The target was a bacterial zinc finger DksA/TraR C4-type domain-containing protein.

Target sequence: MLDKKKIKEKLETERDVLLEELRDMGKLNTDTGEWEATPEVLDAPEADQNDMADRFEDFEARSSMIKTLEPRLNNILRALKGLNRESFGKCEVCKKTIEMDRLEINPAARTCKEHLK

Starting nanobody, numbered sequentially along the chain: QVQLQESGGGLVQAGGSLRLSCTTSGFTSSIRKISWFRQAPGEEREFVGAIFVSGGFTDYADSVKGRFTISRDNAKNTFYLQMNSLKTEDTAVYYCAAVVFRTLDSGEIYAHRYWGQGTQVTVSS

Co-folded model of the target and the binder:
């Protein structure tokens, strides 16, 4: 059985990885609370135009990846806030204990296997 | 699964050069970058540098900038860390790492970093 300490460690580890990836692609807009792709990498060494185009992955592709990663980061942050709540480890739909093997794979799981959404 | 395997470590005199290799297997499309880290005895693991798979852009820690170069062999899924002008303070176990993205049953993306086993580099004075 995973204890709260190990679940916390897993959540923090993934949070840190996600933050690293998001910072490579964009910046947190403190006014909106949303991550936004940056148009260029300002710390890049000088390069010719072909290299610059290659280093600036399609802005749309970076924006799309941010939209994919942001929900996961937000779910991890919510799970970290909820570690000490009575509802910790309980399915949001049926209130039964979430299966241990599901929490091993997804420590931010909100539902049991019967209620995947 | 993803496997990373470092090779090319060894003993080298200060001022010398050494090239490390990182061979990747078991994953393809989700790798965004390959990073090198190192850990000296009693120290925390520290970032050395990275190469972004698309475009080949590189980034380095200040302590190795100008001395270390990261490159890729597209034909072999192998990444290199060329270390020149080595100093005794470069002595460490060197690791390569990759982030893999997986889709969970919830539809969310899960991010996990995989590490190689490490290769020892020892720089003698």
């Amino acid at each position: 059985m995973l204890d709260k300490k190990k679940i916390k460690e897993k959540l923090e580890t993934e949070r840190d990885v996600l933050l690293e990836e998001l910072r490579d692609m964009g910046k947190l807009n403190t006014d909106t609370g949303e991550w936004e792709a940056t148009p260029e990498v300002l710390d890049a060494p000088e390069a010719d135009q072909n290299d610059m185009a290659d280093r600036f992955e399609d802005f749309e592709a970076r924006s799309s990846m941010i939209k994919t990663l942001e929900p996961r980061l937000n779910n991890i942050l919510r799970a970290l806030k909820g570690l000490n709540r009575e509802s910790f480890g309980k399915c949001e739909v049926c209130k039964k204990t979430i299966e241990m093997d599901r929490l091993e794979i997804n420590p931010a799981a909100r539902t049991c296997k019967e209620h995947l959404k | 699964q993803v496997q990373l395997q470092e090779s090319g470590g060894g003993l080298v005199q200060a001022g010398g050069s050494l090239r490390l290799s990182c061979t990747t297997s078991g994953f393809t499309s989700s790798i965004r970058k390959i990073s090198w880290f190192r850990q000296a005895p009693g120290e925390e693991r520290e970032f050395v540098g990275a190469i972004f798979v698309s475009g080949g852009f590189t980034d380095y820690a200040d302590s190795v900038k100008g001395r270390f170069t990261i490159s890729r062999d597209n034909a072999k899924n192998t990444f290199y860390l060329q270390m020149n002008s080595l100093k005794t303070e470069d002595t460490a176990v060197y690791y390569c790492a990759a982030v893999v993205f997986r889709t969970l049953d919830s539809g969310e993306i899960y991010a996990h970093r995989y590490w190689g086993q490490g290769t020892q580099v020892t720089v003698s004075s």

Every structure and binding outcome described here was computed, not measured in an experiment.

## Trial 1: F101K

The starting nanobody was the first template. F101K replaced its CDR3 residue Phe101, which rested against target Glu21 and Leu69. Predicted affinity fell sharply. The model found no reliable placement for the variant, probably because a charged side chain was a poor cover for hydrophobic Leu69, even with a glutamate nearby.

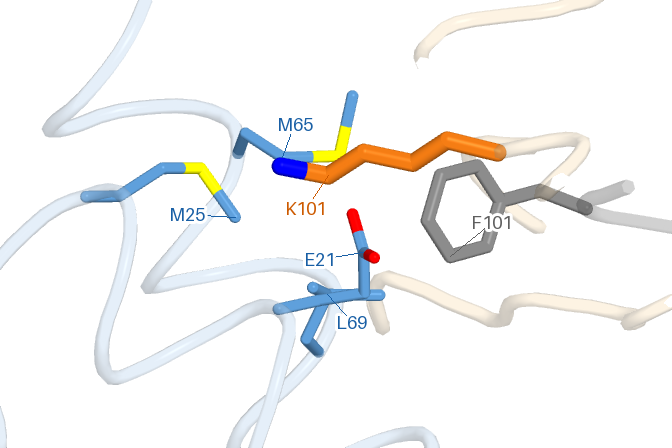
F101K laid onto the template's pose, with the old side chain gray, the new one orange, and target Glu21, Met25, Met65 and Leu69 blue. Throughout, dashed lines are the polar contacts of just the one model drawn; the description keeps to bonds found in a majority of the models.

## Trial 2: K33F+F57L

In the binder, Lys33 of CDR1 formed salt bridges with target Glu21 and Asp24, while Phe57 of CDR2 lay against target Arg55. The double edit was far less likely to bind, by the model. No dependable pose emerged. Losing the lysine's charge pairing was a plausible cause, though the edits were not separated.

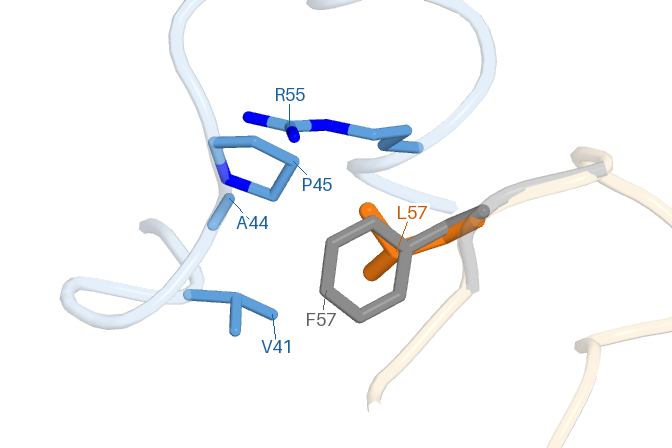
F57L laid onto the template's pose, near target Val41, Ala44, Pro45 and Arg55.

## Trial 3: F101I+D105G

Both edits lay in CDR3, where Phe101 contacted target Glu21 and Leu69, and Asp105 grazed target Arg102 and Leu116. Predicted affinity held about level, and the template was kept. Ile101 still covered Leu69, while Gly105 had no lasting contact. Binder Glu108 traded target Arg72 and Asn75 for a hydrogen bond to Asn106, and binder Ile109 gained a backbone hydrogen bond to Arg72, so gains and losses may have cancelled.

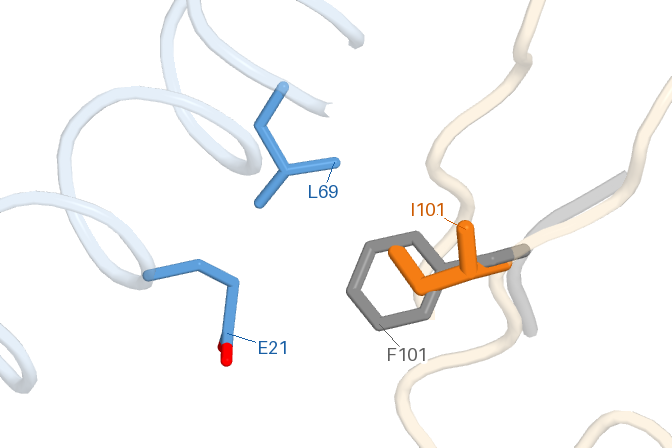
F101I beside target Glu21 and Leu69.

## Trial 4: F57R+Y110V

Binder Phe57 sat against target Arg55, and Tyr110 of CDR3 against target Glu14. Together the edits were predicted to stabilize the complex, and the variant became the template. Arg57 formed a salt bridge with target Asp24, despite approaching the like charge of target Arg62. Val110 touched target Glu14 and Arg72, while binder Ile109 left target Leu69. The new charge pair may have helped, but neither edit was tested alone.

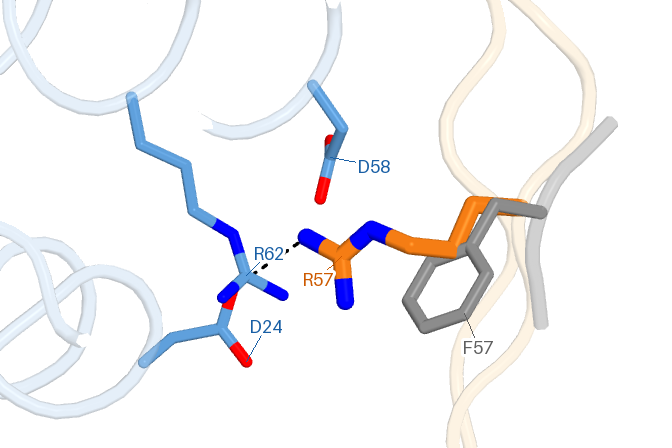
F57R with the old binder laid onto the new pose, near target Asp24, Asp58 and Arg62.

## Trial 5: R32S+F101K

Arg32 of CDR1 paired with target Glu21, and binder Phe101 now nestled among target Glu21, Met65 and Leu69. A large drop in predicted affinity followed. The variant could not be placed with confidence. F101K alone had done the same to the earlier template, so it may have sufficed here, leaving the cost of R32S unknown.

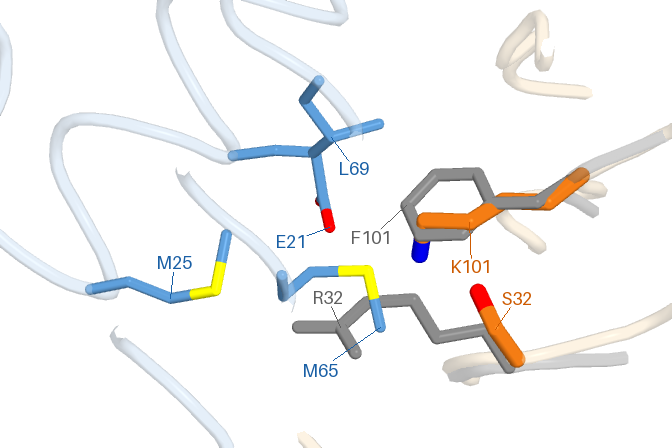
R32S+F101K with target Glu21, Met25, Met65 and Leu69.

## Trial 6: K33A

This edit shortened binder Lys33, which held a salt bridge to target Glu21. The model judged the variant less likely to bind. The nanobody adopted a different pose, in which Ala33 only brushed target Val17. As a single edit, this suggested that the lysine helped anchor the binder on the acidic helix.

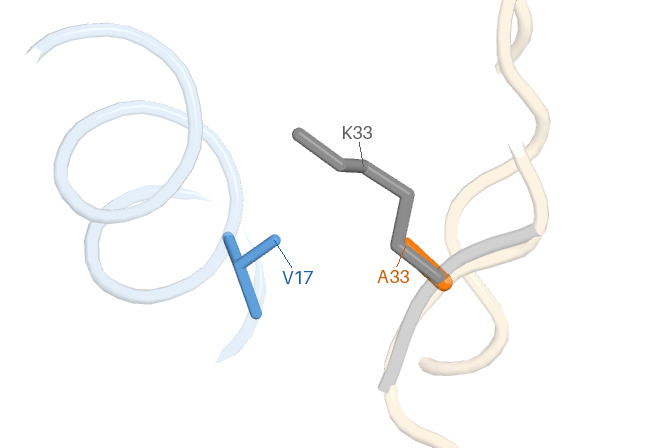
K33A near target Val17, with the old binder laid onto the new pose.

## Trial 7: K33E+V110D

Acidic residues replaced binder Lys33, the partner of target Glu21, and binder Val110, which contacted target Glu14 and Arg72. The pair was predicted to destabilize the complex. In a shifted pose, Glu33 had no stable contact, Asp110 hardly reached Arg72, and binder Ala111 came away from target Leu18. Repulsion from the target's glutamates was a likely contributor.

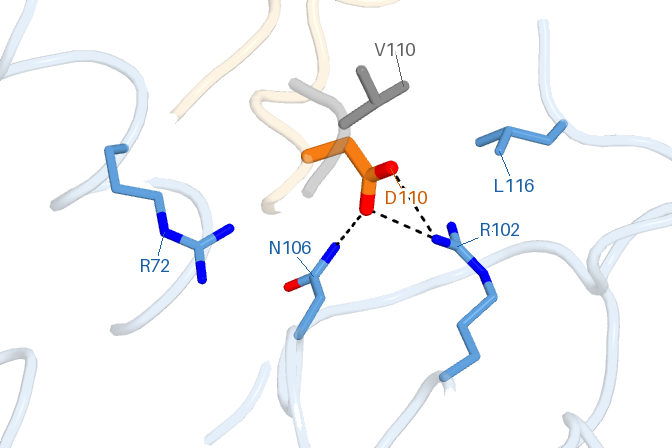
V110D with the old binder laid onto the new pose, near target Arg72, Arg102, Asn106 and Leu116.

## Trial 8: F101I+T103R

Within CDR3, Phe101 touched target Glu21, Met65 and Leu69, whereas Thr103 had no consistent partner. Predicted affinity rose, and both edits entered the template. Ile101 retained Leu69, and Arg103 made no persistent contact either.

Elsewhere in the loop, Leu104 moved from target Asn106 to Ile105, Ser106 met target Leu116, and Glu108 exchanged its bonds to target Arg72 and Asn75 for a salt bridge with Arg102. This rearrangement may explain the gain, which could not be assigned to either edit alone.

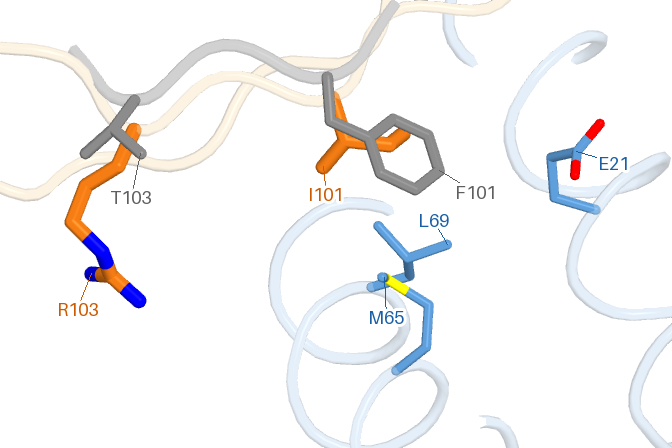
F101I+T103R with target Glu21, Met65 and Leu69.

## Trial 9: R32F+V110R

Binder Arg32 was salt-bridged to target Glu21, and binder Val110 lightly touched target Glu14, Arg72 and Ile105. By the model, binding became much less likely. Phe32 settled on target Met25 and Met65. Arg110 paired with Glu14 and hydrogen-bonded to the Ile105 backbone, but pressed against positively charged Arg72. Target Asp24 also switched from binder Arg57 to Lys33. The lost salt bridges and the repulsion apparently outweighed the added contacts.

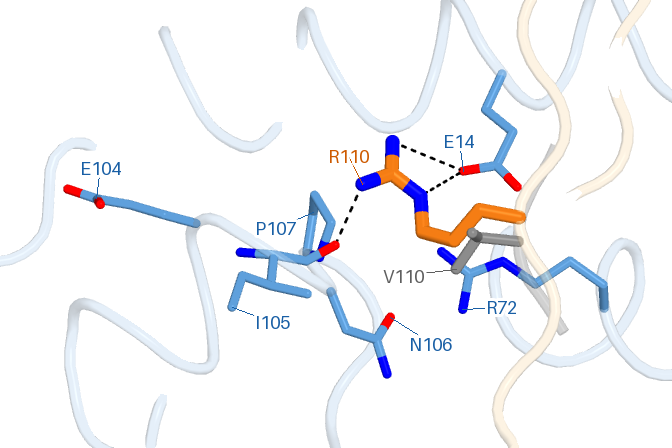
V110R among target Glu14, Arg72, Ile105 and Asn106.

## Trial 10: I109N

Ile109 of CDR3 leaned on target Thr68 and made a backbone hydrogen bond to target Arg72. The edit left predicted affinity essentially unchanged and was not carried forward. Asn109 still contacted Thr68, suggesting that this site did not demand a hydrophobic side chain. Binder Glu108 swung from target Arg102 back to Arg72, binder Leu104 regained target Asn106, and binder Ser106 lost target Leu116.

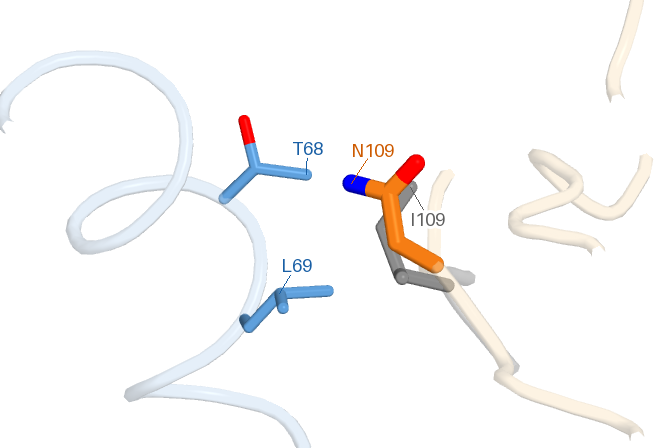
I109N beside target Thr68 and Leu69.

## Trial 11: F52R+V99R

Phe52 of CDR2 skimmed target Glu21 and Asp24, and Val99 of CDR3 fitted against target Val17 and Glu21. The two arginines were predicted to destabilize the complex severely. No trustworthy pose was obtained. Although the helix was acidic, a long charged side chain may not have fitted the valine's space.

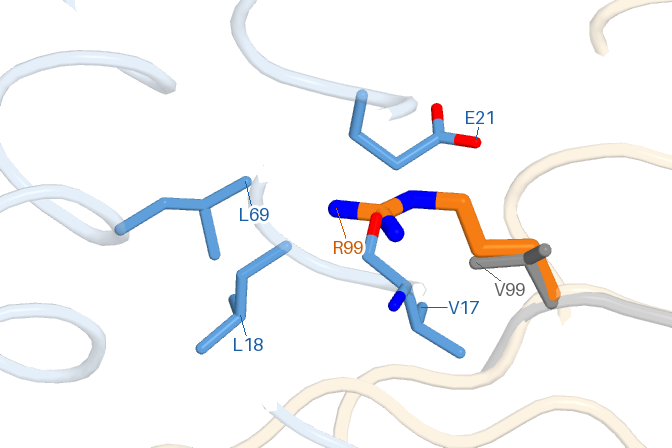
V99R laid onto the template's pose, near target Val17, Leu18, Glu21 and Leu69.

## Trial 12: L104Y+A111S

In CDR3, Leu104 rested on target Ile105, while Ala111 contacted target Leu18 and made a backbone hydrogen bond to target Glu14. Predicted affinity fell. Both new residues preserved those contacts, and Ser111 added packing and another hydrogen bond with Glu14. The contacts did not explain the decline.

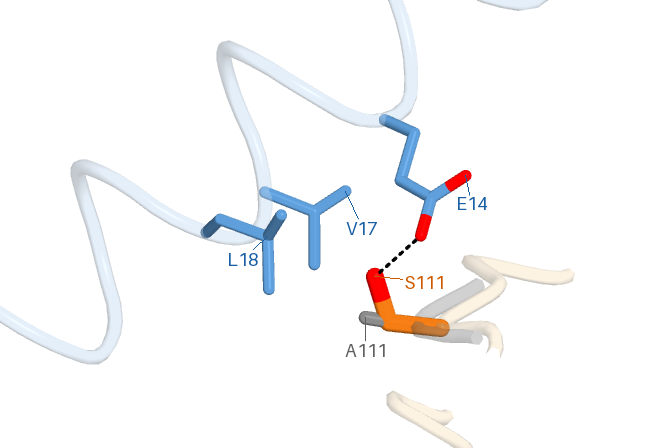
A111S with target Glu14, Val17 and Leu18.

## Trial 13: H112G

This edit removed the side chain of CDR3 residue His112, which had only marginal contact with target Glu14 and Ile105. The variant was more likely to bind, by the model, and became the template. Gly112 merely grazed target Val17, so direct contacts offered little explanation. Glycine may have relieved crowding or allowed a more favorable loop shape.

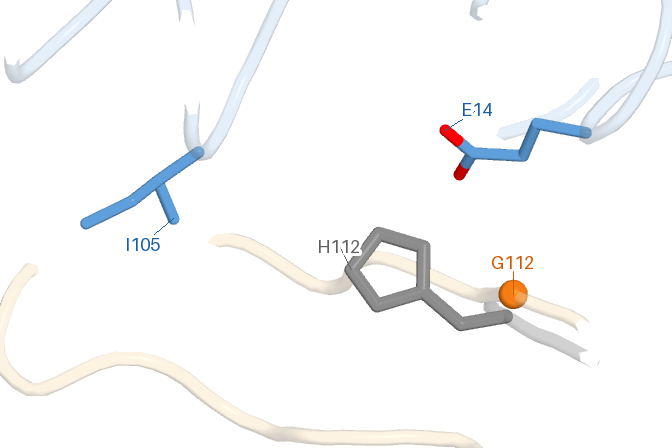
H112G near target Glu14 and Ile105.

## Trial 14: F52R+S106P

Binder Phe52 lay just within reach of target Glu21 and Asp24, and binder Ser106 sat on target Leu116. These edits lowered predicted affinity. Arg52 only brushed Asp24, and Pro106 lost Leu116. The pose shifted, forming some new contacts but separating binder Val110 from target Asn106 and loosening binder Ala111 from target Glu14. Proline may have distorted CDR3, with no salt bridge from Arg52 to compensate.

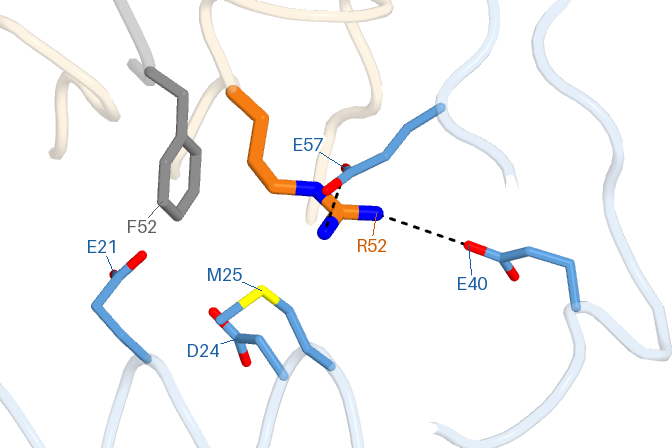
F52R near target Glu21, Asp24, Met25, Glu40 and Glu57.

## Trial 15: V110E+R113M

In CDR3, Val110 contacted target Arg72 and Asn106, while Arg113 lay along target Val17 and paired with target Glu20. The modelled complex was destabilized. Glu110 sat close to the like charge of target Glu14, and Met113 kept Val17 but lost the salt bridge. Binder Glu108 also parted from target Arg102. Poorer charge matching at either edited position could have been responsible.

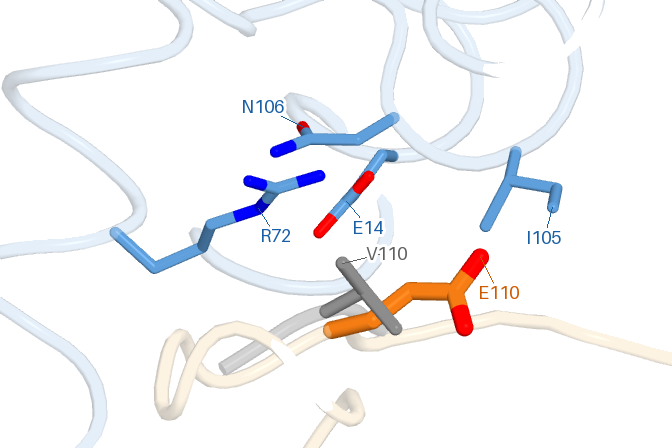
V110E among target Glu14, Arg72, Ile105 and Asn106.

## The best design and what the predictions favored

The best design was the template from trial 13. It carried F57R+F101I+T103R+Y110V+H112G, and its predicted affinity was far above that of the start.

Final sequence: QVQLQESGGGLVQAGGSLRLSCTTSGFTSSIRKISWFRQAPGEEREFVGAIFVSGGRTDYADSVKGRFTISRDNAKNTFYLQMNSLKTEDTAVYYCAAVVIRRLDSGEIVAGRYWGQGTQVTVSS

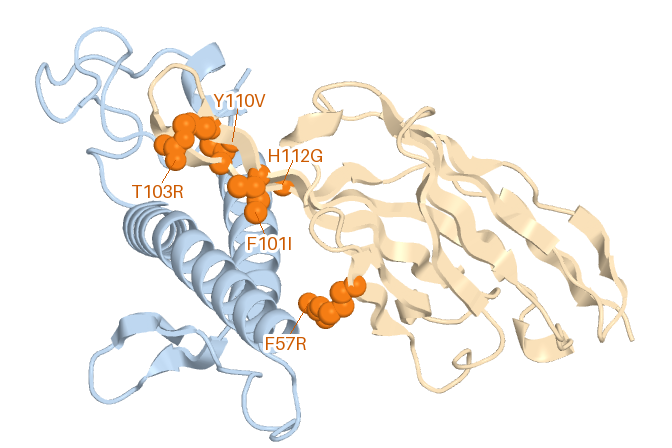
The whole final complex, with the target pale blue, the binder pale orange, and side chains that differ from the start as orange spheres.

The predictions favored positive charges facing the target's acidic helix: binder Arg32 at Glu21, Lys33 at Glu20 and Glu21, Arg57 at Asp24, and Arg113 at Glu20. Of these, only Lys33 was tested by a single edit.

Beside these charges, the favored CDR3 side chains were compact and nonpolar: Val99 on target Val17 and Glu21, Ile101 on target Leu69, Val110 on target Arg72 and Asn106, and Ala111 on target Leu18 and Glu14. Binder Leu104, Ser106 and Glu108 extended the interface to target Ile105, Leu116 and Arg102, respectively. Glycine was preferred over histidine at binder position 112, while position 109 tolerated asparagine.

The clearest things to avoid in the binder were lysine at 101 and the loss of Lys33. Variants with either charge at 110, arginine at 52 or 99, or proline at 106 also had lower predicted affinity, although each carried a second edit. Added charges and hydrogen bonds did not guarantee a better modelled complex, and their placement appeared to matter more than their number.